# An antibody Fv against a head-tail connector protein

The binder covered a surface near the C-terminus of a head-tail connector protein from Dethiosulfovibrionaceae: the face of a helix, the loop running from it to the chain's end, and a phenylalanine from another helix. All structures and binding effects here are computational estimates, still awaiting experimental testing.

Target sequence: MTVTEPITLDEAKAHLRVEFADDDAYISALITAAREYAEAFQNRLIAARTWGEGETAPEGETVEPAGAMERQAMLLLIGHWYANREAVAVGASGSEVPLAATELLYFNRRWPV

Starting Fv: VH: QVQLVQSGAEVKKPGASVKVSCKASGYTFTDLYIHWVRQAPGQGLEYMGWIRPDNGKTNYAQKFQGRVTMTRDTSISTVYMEVRRLRSDDTAVYYCATGYDGLEVWGQGTLVTVSS VL: DIVMTQSPSSLSASVGDRVTITCRASQNVGIVLHWYQHEPGKAPKLLIYAASHLQGGVTSRFSGSGSGTDFTLTISTLQPEDFATYYCLQTLDFPPTFGGGTKVDIK

A model of the two together, with the target as the first chain:
């Protein structure tokens, strides 16, 4: 199963104002983390899934593609985590998620499962 | 205007079952989850679970797993909540509620009294 | 389950007083916390959603603040009609959980 991230590496780098490639793997990991965070927060799938040969899509899984608010929230998360890289490891506790990101994600949130 | 209207009060004996209805109006019934919340005498509000009217899926708080069943009839915009094997501590006012941002609209409540 | 602890459990205040009620979550709920007013014999009424957003039709005497684990409901100028029990509710994780309530009695 392959996920098509709503935020591309080039988009994330433009948002971060990063022109070098040294952090490409790190930024790609932040993109994935931001999408997973948004999906967990909203209790829904927002990124397209592609199933390989011999794989079957889970029955009842529905992808509702990320809209402008979800995309902006993911960019804010990526920016926040990138700026705090030296203070807090990616995914480590101790840094608050920006309120602006959670305000954007709240709008299309579904009830918790 | 969005409205939830519940069935009337019930008096039951321990071991019996009760089925409370909640009829929705003023919005597209399948757009919003219906939640159930109860309040026992002298106690606070207690969340029970939700049902999705579009597909009938449910989720119940652990305390109610195995004793509560929620169903719906989309043709009459109605949800049902059934509690089986009633005990005296199931005596409560039962509310249905719905909304996007929290629980915005509530039914009037249904008193269920369980006594020997 | 996320435990919501309200303080105080009850209070008495005079008309015109500023009243503050707090709610503490056992784990981070972000801003996904709501406040309700419950009068005896009536259904609960949503006052504040998502920590700080005033529900339509609710008097601006009510306000909410906080994020994460600590939240506050404030009544700026207590009125006789504010006699009720107030509850917080988190809906970040299933099951949604209410606080124990704060009963406000008017002197």
């Amino acid at each position: 199963m392959t996920v098509t991230e709503p935020i591309t590496l080039d988009e994330a780098k433009a948002h971060l104002r990063v022109e070098f490639a040294d952090d490409d793997a790190y930024i790609s990991a932040l993109i994935t983390a931001a999408r997973e965070y948004a999906e967990a927060f909203q209790n829904r799938l927002i990124a397209a899934r592609t199933w390989g040969e011999g794989e079957t899509a889970p029955e009842g899984e529905t992808v509702e593609p990320a809209g402008a608010m979800e995309r902006q929230a993911m960019l804010l998360l990526i920016g926040h985590w990138y700026a705090n890289r030296e203070a807090v490891a990616v995914g480590a506790s101790g840094s608050e998620v920006p309120l602006a990101a959670t305000e954007l994600l709240y709008f299309n949130r579904r009830w918790p499962v | 205007q969005v409205q939830l209207v519940q069935s009337g009060a019930e008096v039951k004996k321990p071991g019996a079952s009760v089925k409370v209805s909640c009829k929705a109006s003023g919005y597209t019934f399948t757009d919003l989850y219906i939640h159930w919340v109860r309040q026992a005498p002298g106690q606070g509000l207690e969340y029970m679970g939700w049902i999705r009217p579009d597909n009938g899926k449910t989720n119940y708080a652990q305390k109610f797993q195995g004793r509560v069943t929620m169903t719906r009839d989309t043709s009459i915009s109605t949800v049902y909540m059934e509690v089986r094997r009633l005990r005296s501590d199931d005596t409560a006012v039962y509310y249905c509620a719905t909304g996007y941002d929290g629980l915005e609209v509530w039914g009037q409540g249904t008193l269920v009294t369980v006594s020997s | 389950d996320i435990v919501m602890t309200q303080s105080p459990s009850s209070l008495s205040a005079s008309v015109g007083d500023r009243v503050t009620i707090t709610c503490r979550a056992s784990q981070n709920v972000g801003i996904v916390l709501h406040w309700y007013q419950h009068e005896p014999g009536k259904a609960p009424k949503l006052l504040i959603y998502a920590a700080s957003h005033l529900q339509g039709g609710v008097t601006s005497r009510f306000s909410g603040s906080g994020s994460g684990t600590d939240f506050t409901l404030t009544i700026s100028t207590l009125q006789p009609e504010d006699f009720a029990t107030y509850y917080c509710l988190q809906t970040l994780d299933f099951p949604p959980t209410f606080g124990g309530g704060t009963k406000v009695d008017i002197k």

Numbering runs sequentially along each chain, without an antibody numbering scheme. Binder residues are marked heavy or light, and all others belong to the target. Initially, the light chain lay against helical Phe41, Glu103 and Tyr106, while both chains met the tail around Trp111. Each design was compared with the parent sequence, the best one so far.

## 1. Light L92F

Light Leu92, in CDR-L3, hydrogen-bonded to Arg109 through its backbone. Phenylalanine left predicted affinity about level, and the parent sequence stood. The backbone bond survived and the ring reached Phe41, but other light-chain contacts with Tyr106 and Trp111 disappeared, perhaps cancelling the gain.

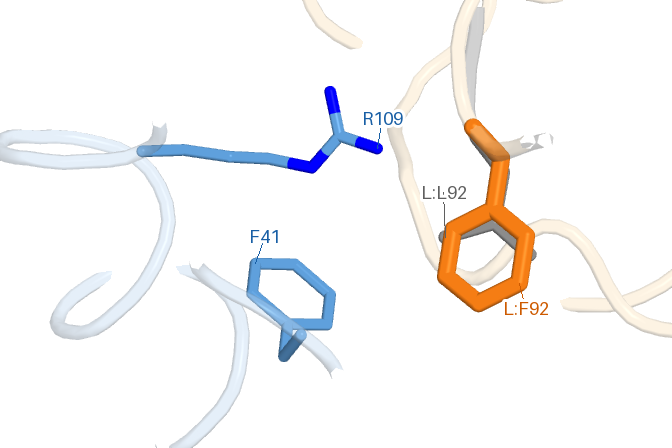
Light L92F beside Phe41 and Arg109, with the old side chain gray, the new one orange and target residues blue. Dashes in these pictures mark polar contacts in a single prediction; the text goes by what most predictions agree on, which may be fewer bonds.

## 2. Heavy G102K

Heavy Gly102, in CDR-H3, only grazed Tyr106 and Trp111. With lysine, the design was expected to be a stronger binder and became the parent sequence. The lysine also made little contact, but heavy Tyr100 and Asp101 gained backbone hydrogen bonds to Trp111 and Tyr106, respectively. Replacing flexible glycine may have steadied the loop.

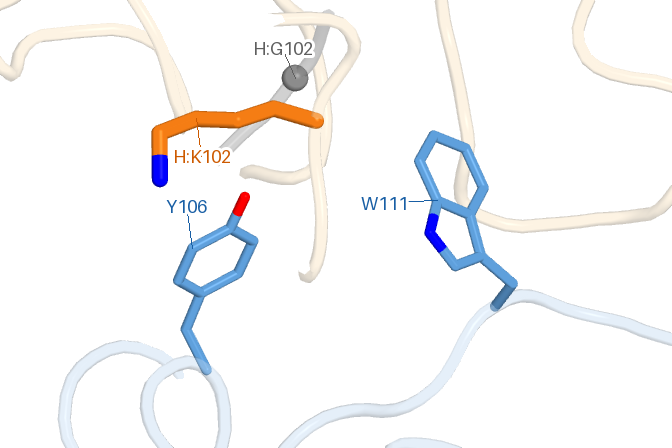
Heavy G102K with Tyr106 and Trp111.

## 3. Light Y49R

Light Tyr49, a framework residue, rested against Tyr106. Predicted affinity fell sharply with arginine, and the swap was dropped. The complex could not be modelled with confidence, so its new contacts are unknown. A flexible, charged side chain was plausibly a poor substitute for an aromatic surface.

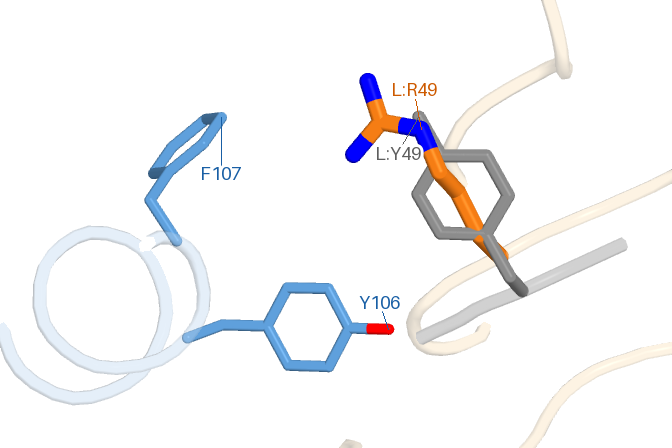
Light Y49R with Tyr106 and Phe107.

## 4. Heavy G99V

Heavy Gly99, in CDR-H3, formed a backbone hydrogen bond to Trp111. The valine design was expected to be a weaker binder and was set aside. The Fv adopted a different pose, with valine against Arg110 and Trp111 and the bond gone. The original arrangement probably had no room for a branched side chain.

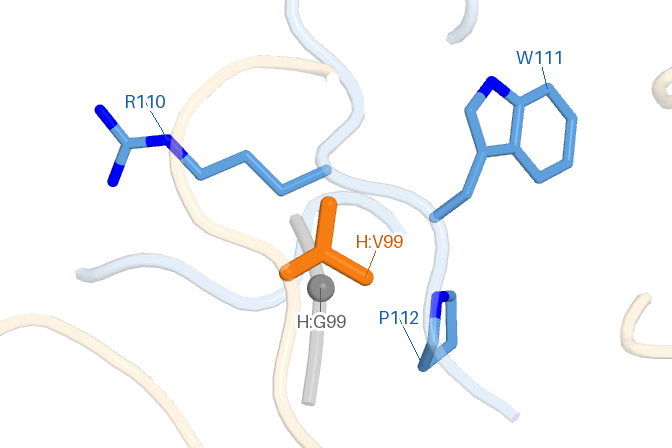
Heavy G99V with Arg110, Trp111 and Pro112, the old binder laid onto the new pose.

## 5. Heavy Y100K

Heavy Tyr100 hydrogen-bonded to Arg110 and, through its backbone, to Trp111. Lysine raised predicted affinity and entered the parent sequence. It kept the Trp111 bond and traded the Arg110 contact for a hydrogen bond to the backbone of Phe107. Exposed carbonyls at a helix's C-terminal end suit a positive donor, which may explain the gain.

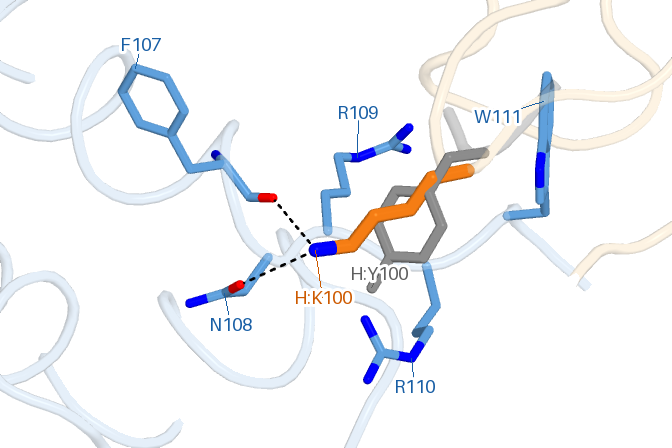
Heavy Y100K with Phe107, Asn108, Arg109, Arg110 and Trp111.

## 6. Light Y49I

Light Tyr49, lying against Tyr106, was next swapped for isoleucine. Predicted affinity fell, so tyrosine stayed. Isoleucine still touched Tyr106, and light Pro96 regained contact with Trp111. Taken with the arginine result, this suggests that a broad ring fits here better than an aliphatic or charged group.

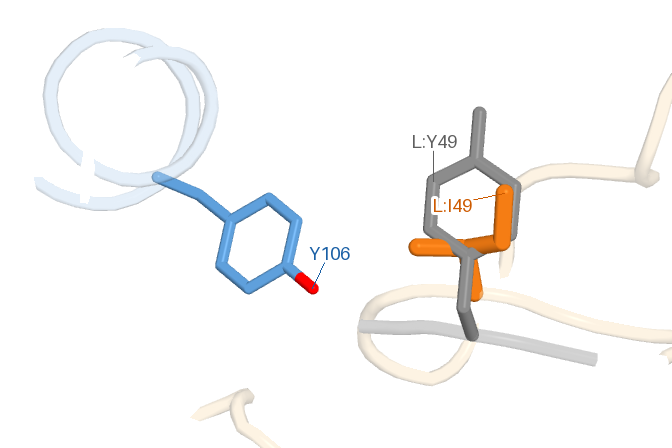
Light Y49I beside Tyr106.

## 7. Light S52T

Light Ser52, in CDR-L2, sat at the fringe of Glu103. Threonine made no appreciable difference to predicted affinity and was not adopted. It was just as peripheral, so its extra methyl group apparently had little to engage.

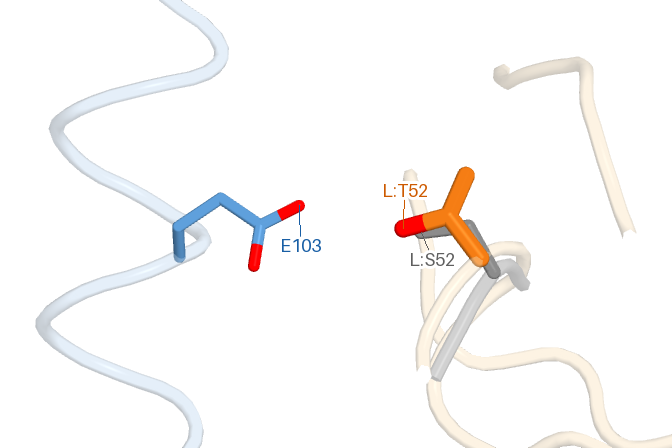
Light S52T near Glu103.

## 8. Light T91E

Light Thr91, in CDR-L3, touched Trp111 and made a backbone hydrogen bond to Arg109. The glutamate design was expected to be a much weaker binder and was discarded. These contacts persisted, and the loss of a light Leu92 contact with Phe41 hardly explains so large a drop. Burying a carboxylate beside Trp111 may have been costly, especially as no salt bridge to Arg109 appeared.

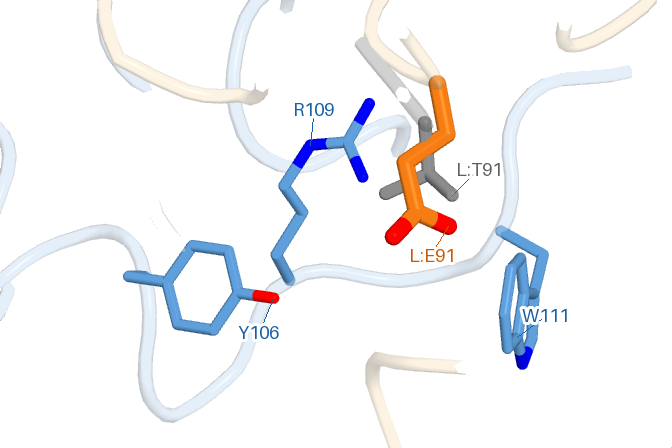
Light T91E with Tyr106, Arg109 and Trp111.

## 9. Light I31K

Light Ile31, in CDR-L1, lay against Thr102 and Glu103. Lysine lowered predicted affinity, leaving the parent sequence unchanged. It touched Leu99 instead of pairing with Glu103, and light Tyr49 lost contact with Tyr106. Compact nonpolar packing seemed more useful here than a nominally complementary charge.

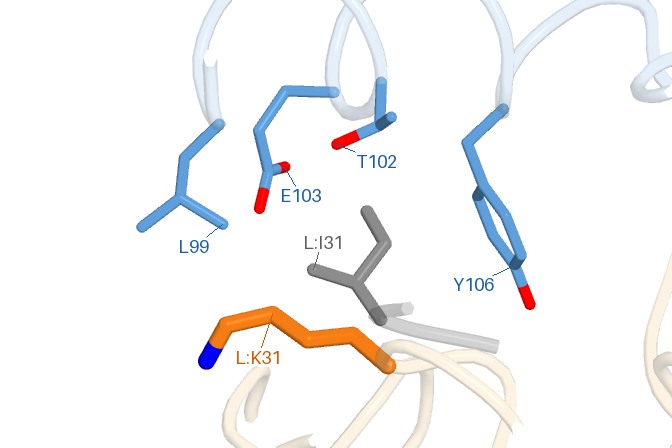
Light I31K with Leu99, Thr102, Glu103 and Tyr106.

## 10. Heavy K100V

Heavy Lys100 bonded to the Phe107 backbone and used its own backbone to bond to Trp111. With valine, a weaker binder was expected, and lysine was retained. The Trp111 bond remained, but the Phe107 bond vanished, as did light Ile31's contact with Thr102. Valine's side chain cannot donate a hydrogen bond, which likely contributed.

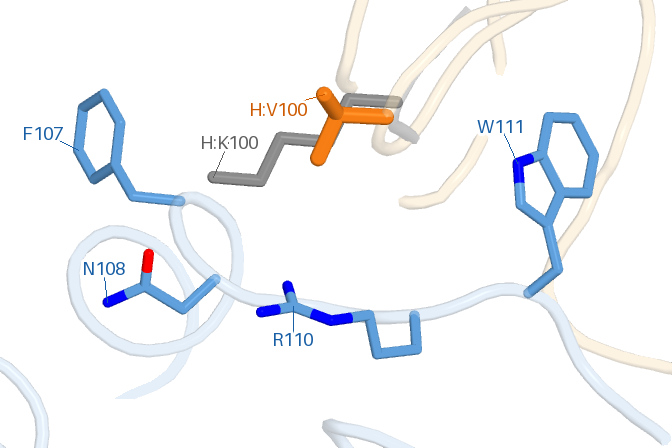
Heavy K100V with Phe107, Asn108, Arg110 and Trp111.

## 11. Heavy D101N

Heavy Asp101 leaned on Tyr106 and bonded to it through its backbone. Predicted affinity rose with asparagine, giving a new parent sequence. Asparagine preserved these contacts and added hydrogen bonds to the backbones of Tyr106 and Phe107. Its amide can donate to carbonyls that a carboxylate would repel, a likely source of the improvement.

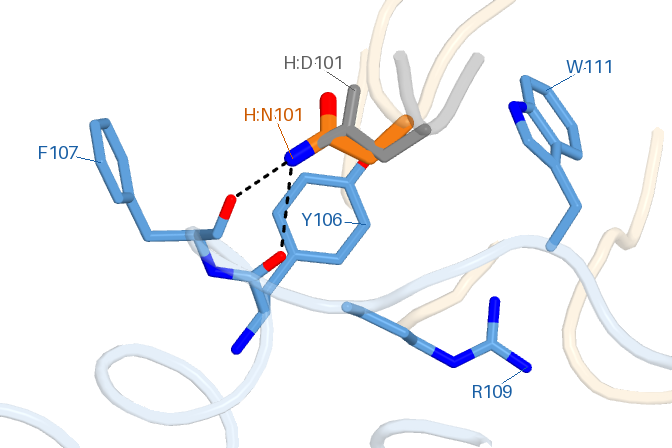
Heavy D101N with Tyr106, Phe107, Arg109 and Trp111.

## 12. Heavy K102G

Heavy Lys102, which merely brushed Tyr106 and Trp111, was returned to glycine. Predicted affinity fell, and lysine kept its place. Glycine made equally little contact, but heavy Lys100 lost hydrogen bonds to Asn108 and Trp111, and heavy Asn101 lost its backbone bond to Tyr106. This again suggested that the position acts through its neighbours.

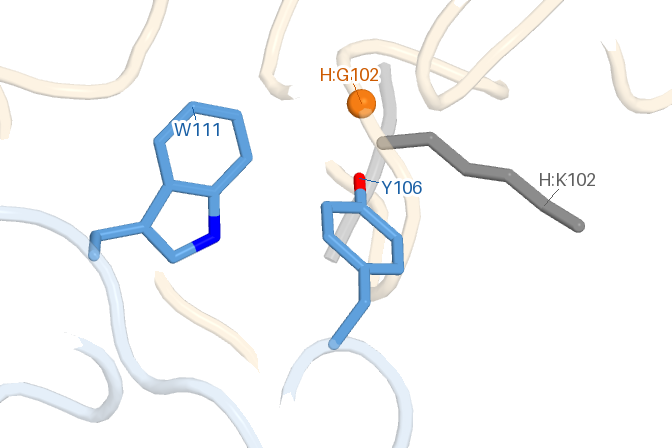
Heavy K102G with Tyr106 and Trp111.

## 13. Heavy N101Q

Heavy Asn101 touched Tyr106, bonded to it through its own backbone, and reached the Tyr106 and Phe107 backbones with its amide. The glutamine design was expected to be a weaker binder and went no further. Glutamine kept the backbone bond and touched Tyr106 and Arg109, but the amide bonds were lost, along with heavy Lys100's bond to Asn108. The extra methylene probably misplaced the donor.

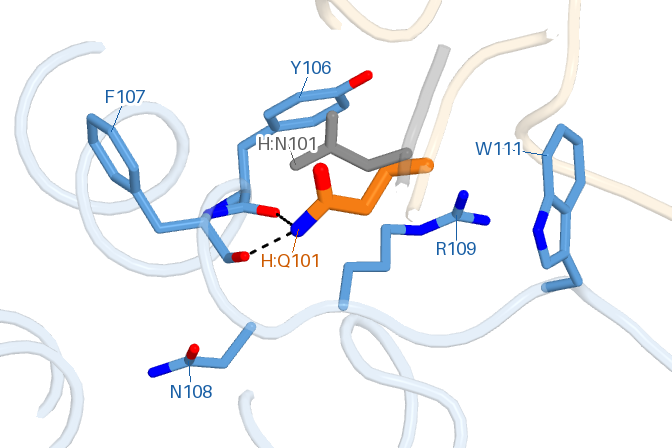
Heavy N101Q with Tyr106, Phe107, Asn108, Arg109 and Trp111.

## 14. Light H53Y

Light His53, in CDR-L2, nestled against Glu103 and hydrogen-bonded to it. Predicted affinity held roughly steady with tyrosine, so histidine remained. The hydrogen bond survived, although close packing with Glu103 and light Ile31's contact with Thr102 did not. Either ring could apparently supply the donor.

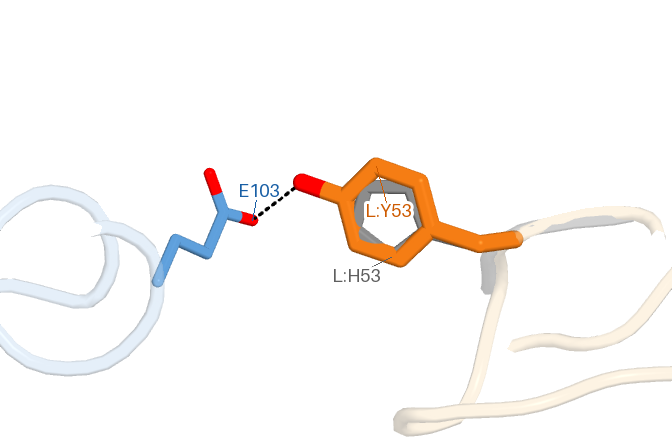
Light H53Y beside Glu103.

## 15. Heavy N101H

Heavy Asn101, with its hydrogen bonds to Tyr106 and Phe107, was swapped for histidine. Predicted affinity was essentially unchanged, and the parent sequence was kept. Histidine bonded to Tyr106 through both backbone and side chain and lay against Tyr106 and Phe107. Ring packing may have offset the missing amide bonds.

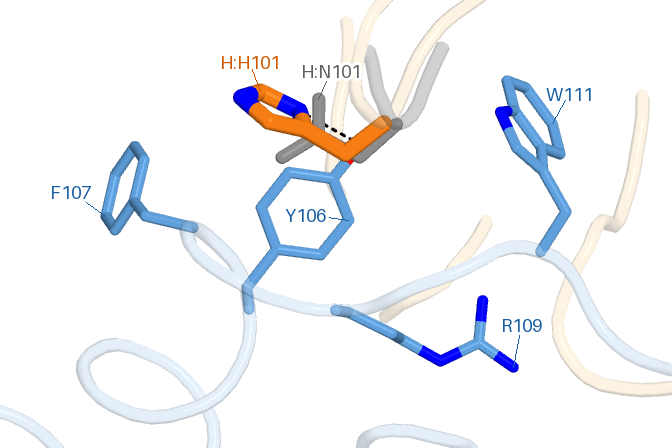
Heavy N101H with Tyr106, Phe107, Arg109 and Trp111.

## What this target wants from a binder

The best design carried heavy Y100K, D101N and G102K, all in CDR-H3. It had a confidently modelled interface and was expected to be a much stronger binder than the starting Fv.

Final Fv: VH: QVQLVQSGAEVKKPGASVKVSCKASGYTFTDLYIHWVRQAPGQGLEYMGWIRPDNGKTNYAQKFQGRVTMTRDTSISTVYMEVRRLRSDDTAVYYCATGKNKLEVWGQGTLVTVSS VL: DIVMTQSPSSLSASVGDRVTITCRASQNVGIVLHWYQHEPGKAPKLLIYAASHLQGGVTSRFSGSGSGTDFTLTISTLQPEDFATYYCLQTLDFPPTFGGGTKVDIK

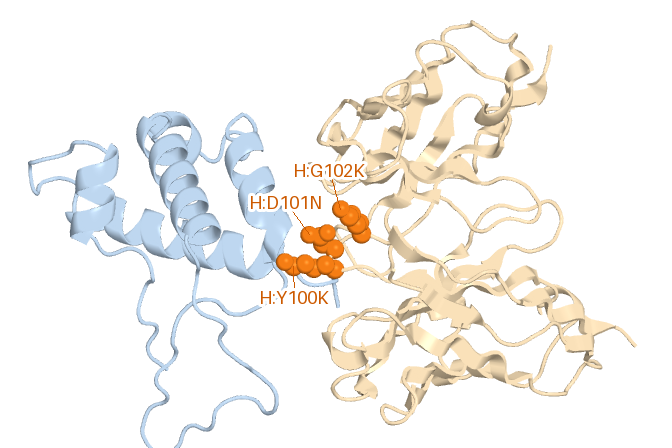
The final complex, with the target pale blue, the binder pale orange and side chains differing from the start as orange spheres.

The predictions favor hydrogen-bond donors facing the helix end at Tyr106, Phe107 and Asn108: lysine at heavy 100, and asparagine or histidine at heavy 101. They also favor lysine over glycine at heavy 102, probably for loop support, and glycine at heavy 99 for a close approach to Trp111.

Along the helix, they favor aromatic light Tyr49 against Tyr106, nonpolar light Ile31 against Thr102 and Glu103, and a donor at light 53 for Glu103. Along the tail, light Thr91 and Leu92 held Arg109 through their backbones. Heavy Tyr33, His35 and Leu103 surrounded Trp111, while heavy Trp50 and light Phe94 met Pro112 and Val113, though these positions were never varied.

The predictions argue most strongly against arginine at light 49 and glutamate at light 91. They also disfavor isoleucine at light 49, lysine at light 31, valine at heavy 99 or 100, and aspartate or glutamine at heavy 101.